The target is a helix-turn-helix transcriptional regulator from Escherichia coli, a member of a family best known for binding DNA. The site considered here poses a mixed chemical problem. Arginines and lysines give it a strong positive character, which calls for acidic partners, but acidic residues sit among them and greasy side chains lie between. A binder must therefore match charge with charge while still burying oily surface, on a patch formed partly by helices and partly by loops. The binder is an antibody Fv, with its heavy chain called HC and its light chain LC. Every structure and every verdict on binding below was computed, and nothing was measured in a laboratory.

Target sequence: MNTNPNILTIREVAELTGISVGSIRRYIGKPDTNLFPMPFTERGKKLLWHRHEIEEWMNRPRGERLK

Starting antibody, VH then VL: VH: QVQLQESGPGLVKPSETLSLTCTVSGGSISSGKYDWGWIRQPPGKGLEWIGSIYYNGSTYYNPSLKSRVTISVDTSKNQFSLKMNSMTAADTAVYYCARAGIYVSDDDNDRWSLYLAYWGQGTLVTVSS VL: QSALTQPPSVSGAPGQRVAISCTGSSANIGGGYPVHWYQQLPRTAPKLLIYGNDKRPSGVPDRFSGSQSGTSASLVITGLQPEDEADYFCQSDDNKTPPEVFGTGTKVTVL

Computed backbone of the complex, before any changes:
Amino acid sequence: MNTNPNILTIREVAELTGISVGSIRRYIGKPDTNLFPMPFTERGKKLLWHRHEIEEWMNRPRGERLK
Amino acid sequence: QVQLQESGPGLVKPSETLSLTCTVSGGSISSGKYDWGWIRQPPGKGLEWIGSIYYNGSTYYNPSLKSRVTISVDTSKNQFSLKMNSMTAADTAVYYCARAGIYVSDDDNDRWSLYLAYWGQGTLVTVSS
Amino acid sequence: QSALTQPPSVSGAPGQRVAISCTGSSANIGGGYPVHWYQQLPRTAPKLLIYGNDKRPSGVPDRFSGSQSGTSASLVITGLQPEDEADYFCQSDDNKTPPEVFGTGTKVTVL
């Protein structure tokens, strides 16, 4: 199992942000409709994020988090 | 609606470099966070992925072509380009540019993949002496 | 990386059902990588037909359907029509880089 706390799975991102897994999937599947951070992993691979990118996004002013 | 149009020479001499440009309209390369690709199809044959430039600037190339292919973006012109060195007759093909769509798996694997949602009309490139 | 294998051709009469296989391996389709399908009418660019194994984009008739099982995928056309005469390509990823791999292509002939 992945034990690196600085690399997050979609479920860990959902837990950290309070956003549902379903909503996160929708955001990253339609990236021209939102400002949610994209996974850093290559296409075809597991969805993984850097924790710092999620936390930076969460700390943005409200108008800079949503499109 | 996003539209793509290939431009460049239709004829290239052997050993020369092919240079093609894809002009994107109805959407922005720099702001969309989408990936962009080049595909070719020799006459009467199948599709071959040449390479892609991803939204984050990373490039990925077909290993069989990697040594002679470069894909780049000019955001000020909303264009991306293909250069392919050392052309031979085997490189004669219709060349397509495309914008990928993103599919996100909803199973326990939590993966994503690209499909080619929008294609240009294609441009025939003939390599002839 | 290896191409996905498709039959070179299939045929059917108008109104019939045809199926096109896309055979991969545990490294791609069998590893949970989704399959996408394209239709290429004569002398035209390919067009997205199915994505994510079984999803139809807007404008694609419901007589086209996709499925995946094991290491293979299938595209089914029911109620075959003359305008369905085209080349069909599957596409998937694998666990290698670069990920994009196309099938060998299938010509559908309407009798």

Residues are numbered sequentially along each chain, not by an antibody numbering scheme. In the starting model, CDR-H3 of the heavy chain did much of the work. HC Asp108 and HC Asp110 formed salt bridges with target Arg11, and HC Asp110 also reached target Arg25. HC Trp112 covered a broad stretch from target Met38 to Leu47. HC Ile102 lay against target Gly29 and Pro31, and HC Val104 against target Arg25 and Ile28. From CDR-H1, HC Tyr34 met target Pro31 and Asp32, while HC Asp35 paired with target Arg43. The light chain contributed smaller contacts around target Glu42, Gly44 and Lys45. This antibody was the first running best.

The first mutant was HC D110M + R111G + W112L, a set of neighboring swaps in CDR-H3. It came out ahead in the prediction and became the running best. Asp110 had bridged target Arg11 and Arg25; Met110 made only light contact with target Lys45, Lys46 and Leu47. Arg111 had rested on target Lys45, a pairing of like charges, and Gly111 touched that area only lightly. Trp112 gave up its wide footprint and its side-chain hydrogen bonds to the backbone of target Thr41 and Glu42, while Leu112 settled on target Ile28, Arg43 and Leu47 and kept a backbone pairing with target Gly44. Nearby, HC Asp106 gained a salt bridge with target Arg25. That new bridge may have made up for the lost acid at 110, but the swaps came together and none can be credited alone.

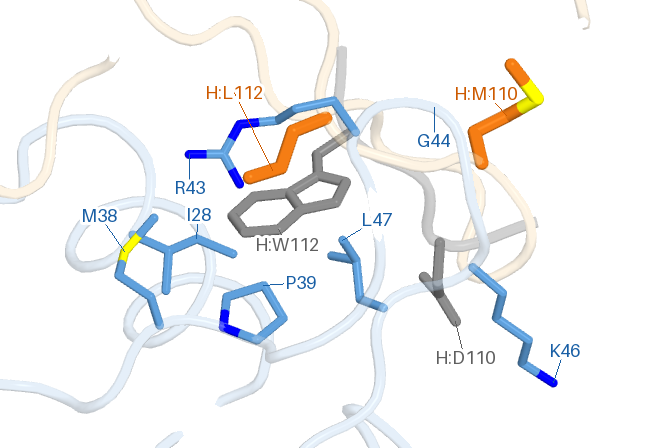
HC W112L and D110M, with the old side chains in gray, the new ones in orange and target residues Ile28, Met38, Pro39, Arg43, Gly44, Lys46 and Leu47 in blue. Each close-up shows one of several predicted models, with close polar atoms joined by dashes; a bond that most other predictions lack is treated as absent in the text.

Next came HC K33L + D108E, one swap in CDR-H1 and one in CDR-H3. The calculation strongly disfavored it, so the running best stayed. In that design, Lys33 lay along target Pro31 and Met38, and Asp108 touched target Ile10 while bridging target Arg11 and Arg25. Glutamate keeps the negative charge of aspartate but is longer, and leucine drops the positive charge of lysine. The model did not place the mutant reliably against the target, so its contacts cannot say which change mattered.

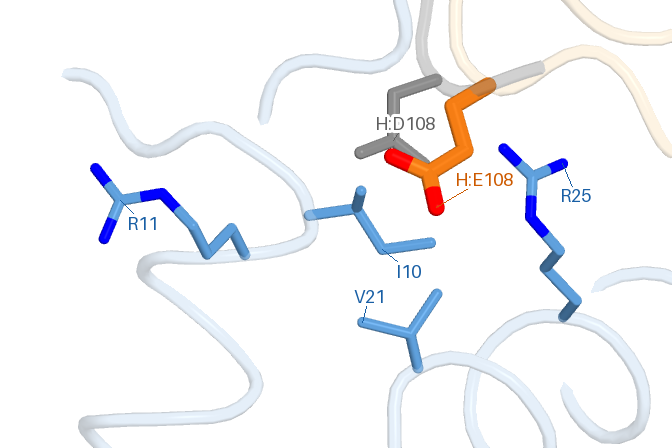
HC D108E, shown with target residues Ile10, Arg11, Val21 and Arg25.

The mutant after that was HC Y55I + V104W, in CDR-H2 and CDR-H3. It underperformed in silico by a wide margin and was set aside. Tyr55 had rested on target Met38, and Val104 had fitted against target Arg25 and Ile28. Isoleucine removes an aromatic ring at the first position, while tryptophan adds much bulk at the second. The larger side chain may have been too big for its place, but this is a tentative reading, because the mutant had no dependable predicted pose and the swaps were not separated.

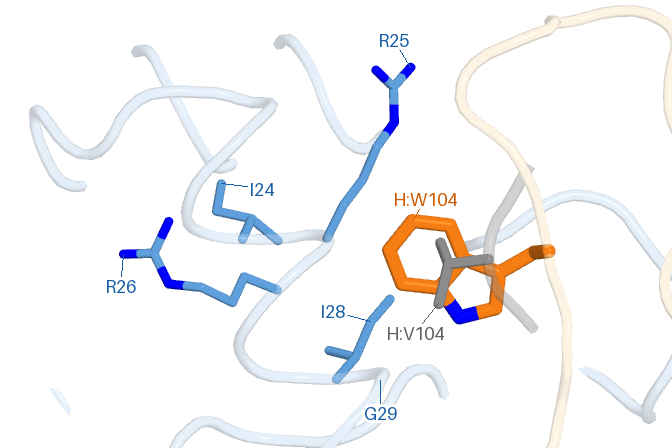
HC V104W, with the mutant laid onto the earlier design's pose, near target residues Ile24, Arg25, Arg26, Ile28 and Gly29.

HC Y55F + Y60F + LC T97Y combined two CDR-H2 swaps with one in CDR-L3. It came out behind in the prediction, and the running best was kept. Phe55 still covered target Met38 and added target Pro31, while Phe60 lay against target Glu42, which Tyr60 had only grazed. LC Thr97 had also made slight contact with Glu42; LC Tyr97 instead formed a hydrogen bond from its backbone to target Lys45. These local gains came with a shift of the whole pose, in which HC Ile102 lost target Gly29 and Pro31 and HC Tyr34 lost Pro31. The weaker forecast may reflect that lost nonpolar contact, though the responsible swap is unknown.

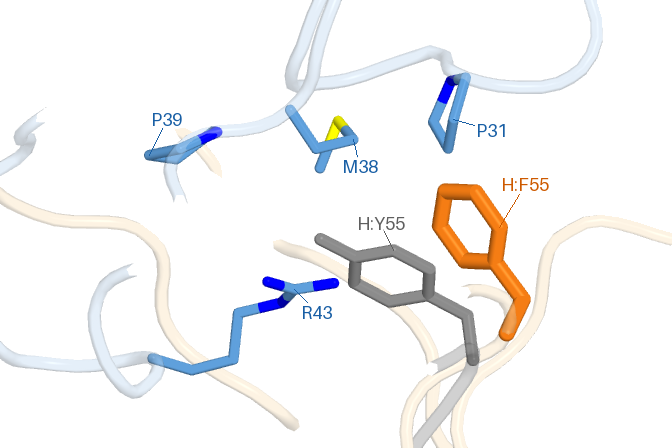
HC Y55F beside target residues Pro31, Met38, Pro39 and Arg43.

The following mutant, HC D107N + L114F, changed two positions in CDR-H3. It was favored by the calculation and replaced the running best. Residue 107 only brushed target Arg25, both as aspartate and as asparagine. At 114, leucine and phenylalanine both lay against target Arg43, but phenylalanine offers an aromatic face, which commonly suits the positive charge of arginine. LC Asp93 also gained a salt bridge with Arg43. The aromatic contact is a reasonable explanation for the gain, although the pair was never split.

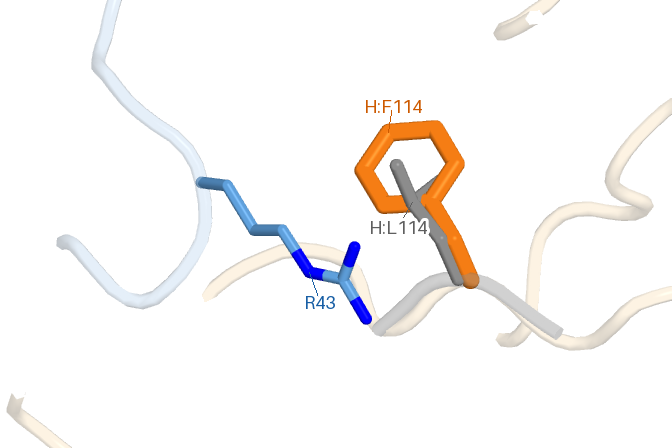
HC L114F against target residue Arg43.

HC S58K was a single swap in CDR-H2. Computed binding went up, and the mutant became the new running best. Ser58 had made no lasting contact with the target, whereas Lys58 formed a salt bridge with target Glu42. Here the change stood alone, and opposite charges meeting at a formerly idle position are the likely reason. HC Gly111 also gained a backbone-to-backbone hydrogen bond with target Lys45.

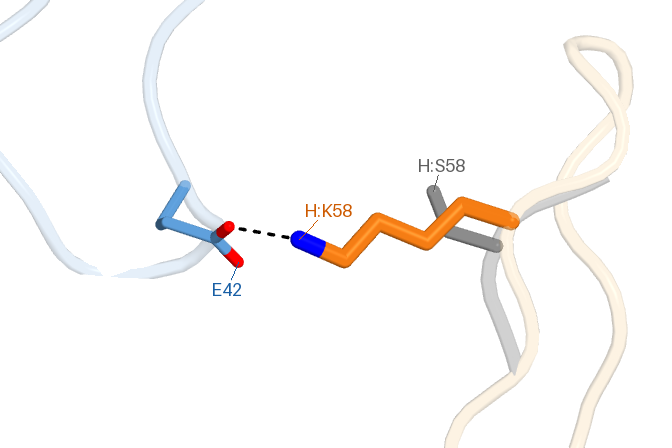
HC S58K near target residue Glu42.

HC G32E + LC N95T paired a CDR-H1 swap with one in CDR-L3. It was expected to reduce affinity, and the running best remained in place. Gly32 had lightly touched target Pro31 and Asp32; Glu32 pressed against Asp32, placing two negative charges close together. LC Asn95 had held target Lys45 through a backbone hydrogen bond, and LC Thr95 found no lasting partner. Repulsion at Asp32 probably contributed, but the light-chain loss arrived with it.

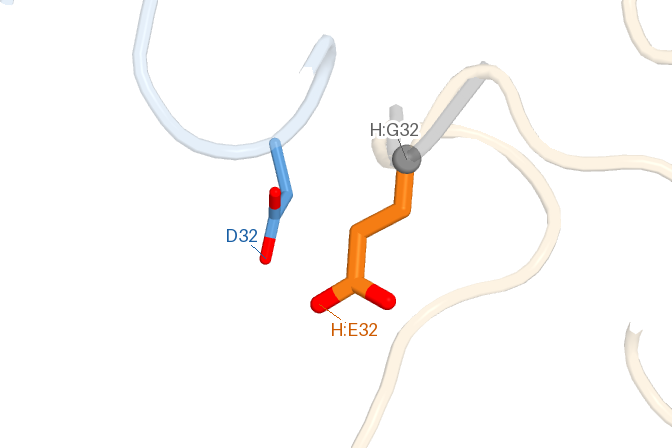
HC G32E near target residue Asp32.

HC D108T returned to the CDR-H3 acid, this time alone. Computed binding went down sharply, and the swap was not kept. Asp108 had combined contact with target Ile10 and a salt bridge to target Arg25. Thr108 still lay on Ile10 but, having no charge, could not form the bridge. Since the nonpolar contact survived, the missing negative charge is the likeliest cause.

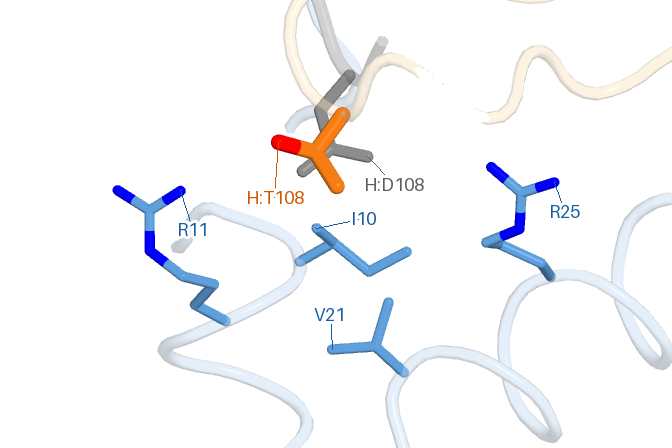
HC D108T near target residues Ile10, Arg11, Val21 and Arg25.

HC S105D placed an acid elsewhere in CDR-H3. It fell far behind the running best in the prediction and was dropped. Both Ser105 and Asp105 only grazed target Arg25, so the added negative charge gained no salt bridge. The salt bridge between HC Lys58 and target Glu42, some distance along the interface, disappeared. The contacts do not explain why one small swap should have cost so much.

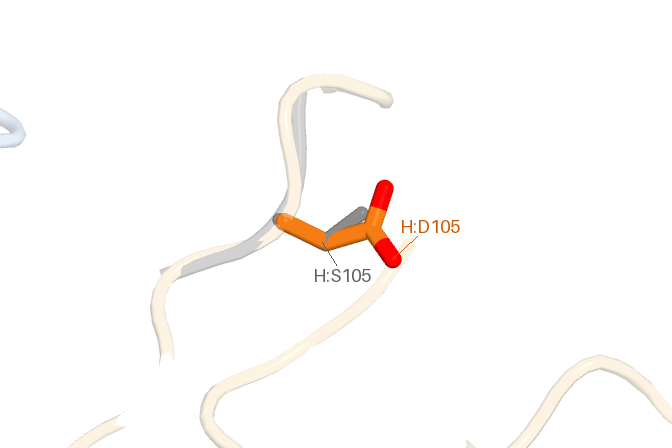
HC S105D, with no target residue close enough to be drawn.

HC K58S + M110D + L112M changed one CDR-H2 and two CDR-H3 positions. The calculation disfavored it heavily, leaving the running best unchanged. Two of its swaps restored residues of the starting antibody: Ser58, which cannot bridge target Glu42 as lysine did, and Asp110. The third replaced Leu112, which had covered target Ile28 and Leu47, with the longer, more flexible methionine. Losing the charge at 58 plausibly hurt, in line with the earlier single swap there. The rest is unclear, because the predicted complex was too uncertain to read.

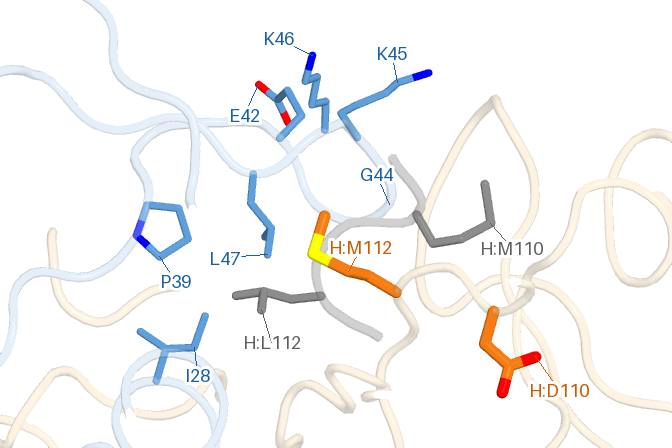
HC L112M and M110D, with the mutant laid onto the earlier design's pose, near target residues Ile28, Pro39, Glu42, Gly44, Lys45, Lys46 and Leu47.

HC L112V + LC N95I + P99G joined a CDR-H3 swap to two in CDR-L3. It underperformed in silico by a large margin, and none of it was carried forward. Valine is smaller than the Leu112 that had filled space over target Ile28 and Leu47. LC Asn95 had supplied its backbone hydrogen bond to target Lys45, and LC Pro99 had lightly touched target Arg43. Less nonpolar bulk at 112 may have mattered, but without a trustworthy pose for the mutant its contacts cannot settle the question.

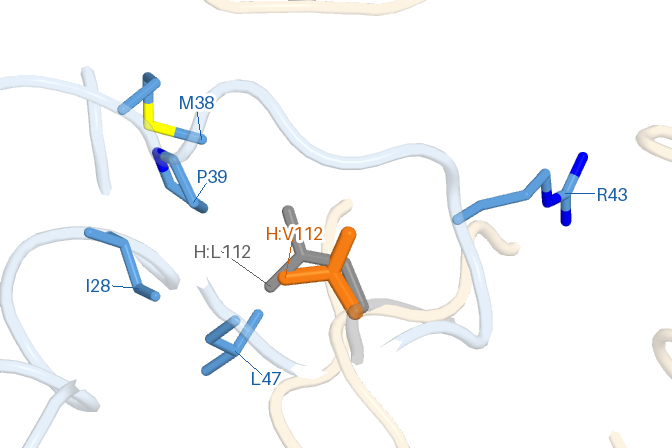
HC L112V near target residues Ile28, Met38, Pro39, Arg43 and Leu47.

HC Y55L + I102V + G111S spread its swaps over CDR-H2 and CDR-H3. It was expected to reduce affinity greatly, so the running best held. Leu55 only skimmed target Met38, where Tyr55 had rested firmly. Val102 no longer reached target Pro31 and touched Gly29 lightly. Ser111 lay against target Gly44 and Lys45, but the backbone pairing of residue 111 with Lys45 was gone, as was that of HC Leu112 with Gly44. HC Lys33 gained a salt bridge with target Asp32, which did not offset the rest. Smaller side chains at 55 and 102 probably left the nonpolar surface less well covered, though the shares of the three swaps stay unresolved here.

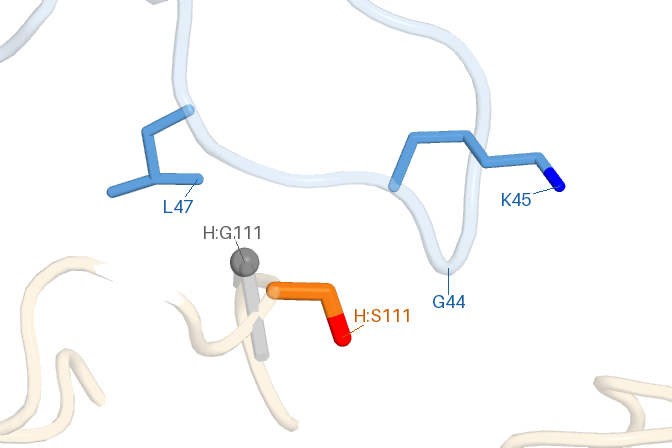
HC G111S near target residues Gly44, Lys45 and Leu47.

HC Y34S was a single swap in CDR-H1. It came out behind in the prediction, and Tyr34 was retained. Tyr34 had covered target Pro31 and Asp32 and hydrogen-bonded to Asp32; Ser34 made no lasting contact. HC Arg99 moved in to form a salt bridge with Asp32, and HC Tyr54 took up target Arg43, but HC Asp35 lost its salt bridge with that arginine. Serine is probably too small to replace the tyrosine ring.

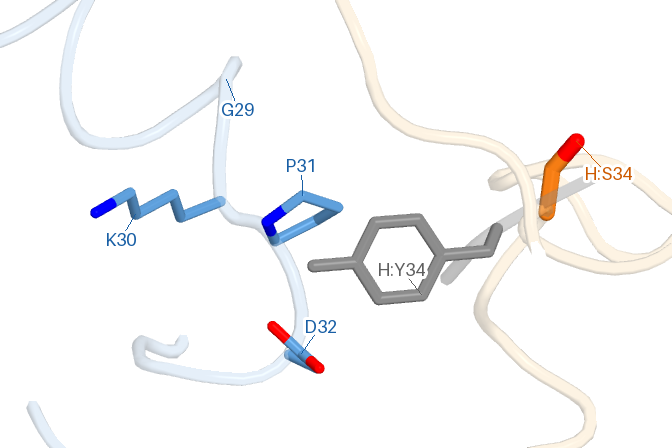
HC Y34S near target residues Gly29, Lys30, Pro31 and Asp32.

HC G111S tested the CDR-H3 glycine by itself. The calculation disfavored it, and Gly111 stayed. As in the earlier combination, Ser111 lay against target Gly44 and Lys45 while the backbone pairings of 111 with Lys45 and of HC Leu112 with Gly44 were lost. A side chain where glycine had none may have disturbed the close backbone approach. The drop was smaller than that of the combination, which suggests that the swaps at 55 and 102, one or both, added to the harm there.

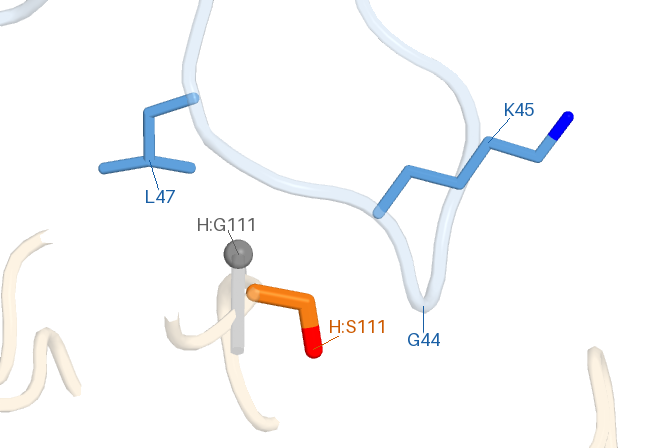
HC G111S on its own, near target residues Gly44, Lys45 and Leu47.

HC Y60K was a single swap in CDR-H2. It was predicted to bind far less well than the running best and was not adopted. Tyr60 had lain against target Arg43; Lys60 instead formed a salt bridge with target Glu42, which HC Lys58 already engaged. HC Asp35 lost its salt bridge with Arg43, while HC Tyr55 gained a side-chain hydrogen bond to the backbone of target Pro39. A second lysine near Glu42 probably added little, and it cost the aromatic contact with Arg43.

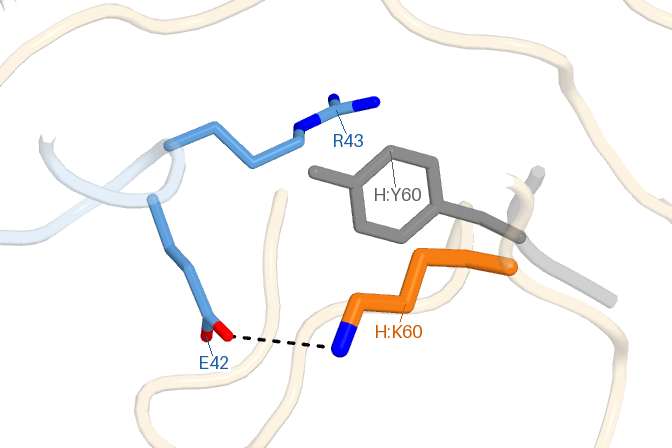
HC Y60K near target residues Glu42 and Arg43.

The overall best was therefore the HC S58K mutant, which also carried D107N, D110M, R111G, W112L and L114F in the heavy chain and left the light chain unchanged. It was predicted to bind far better than the starting antibody.

Best design, VH then VL: VH: QVQLQESGPGLVKPSETLSLTCTVSGGSISSGKYDWGWIRQPPGKGLEWIGSIYYNGKTYYNPSLKSRVTISVDTSKNQFSLKMNSMTAADTAVYYCARAGIYVSDNDNMGLSFYLAYWGQGTLVTVSS VL: QSALTQPPSVSGAPGQRVAISCTGSSANIGGGYPVHWYQQLPRTAPKLLIYGNDKRPSGVPDRFSGSQSGTSASLVITGLQPEDEADYFCQSDDNKTPPEVFGTGTKVTVL

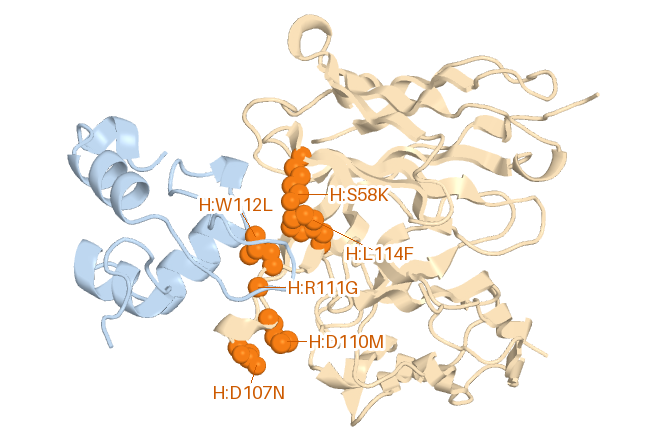
The whole final complex, with the target in pale blue, the antibody in pale orange and the side chains that differ from the start as orange spheres.

For this target, the predictions favor a few well-placed charges set among nonpolar and aromatic contacts. The clearest lessons come from swaps made alone. HC 108 wants an acid facing target Arg25, and aspartate is the safe choice, since threonine failed badly and glutamate did poorly in a pair. HC 58 wants a lysine for target Glu42. HC 34 and HC 60 want tyrosine, the first over target Pro31 and Asp32, the second against target Arg43. HC 111 wants glycine, which lets the backbone approach target Lys45.

Other preferences rest on swaps made together and deserve more caution. Leucine at HC 112 suits the greasy ground of target Ile28 and Leu47: it came in with a favored group, while methionine and valine each appeared in disfavored ones. Phenylalanine at HC 114 suits target Arg43. Tyrosine at HC 55, isoleucine at HC 102 and valine at HC 104 are best left alone, as is LC Asn95, whose backbone holds target Lys45.

What to avoid follows from the same results. An acid near target Asp32 risks repulsion, and an acid is not helpful merely because the site is basic, as HC S105D showed. A new salt bridge is a poor bargain if it costs an aromatic contact, as at HC 60. These are computed preferences, and only experiments could show whether they hold.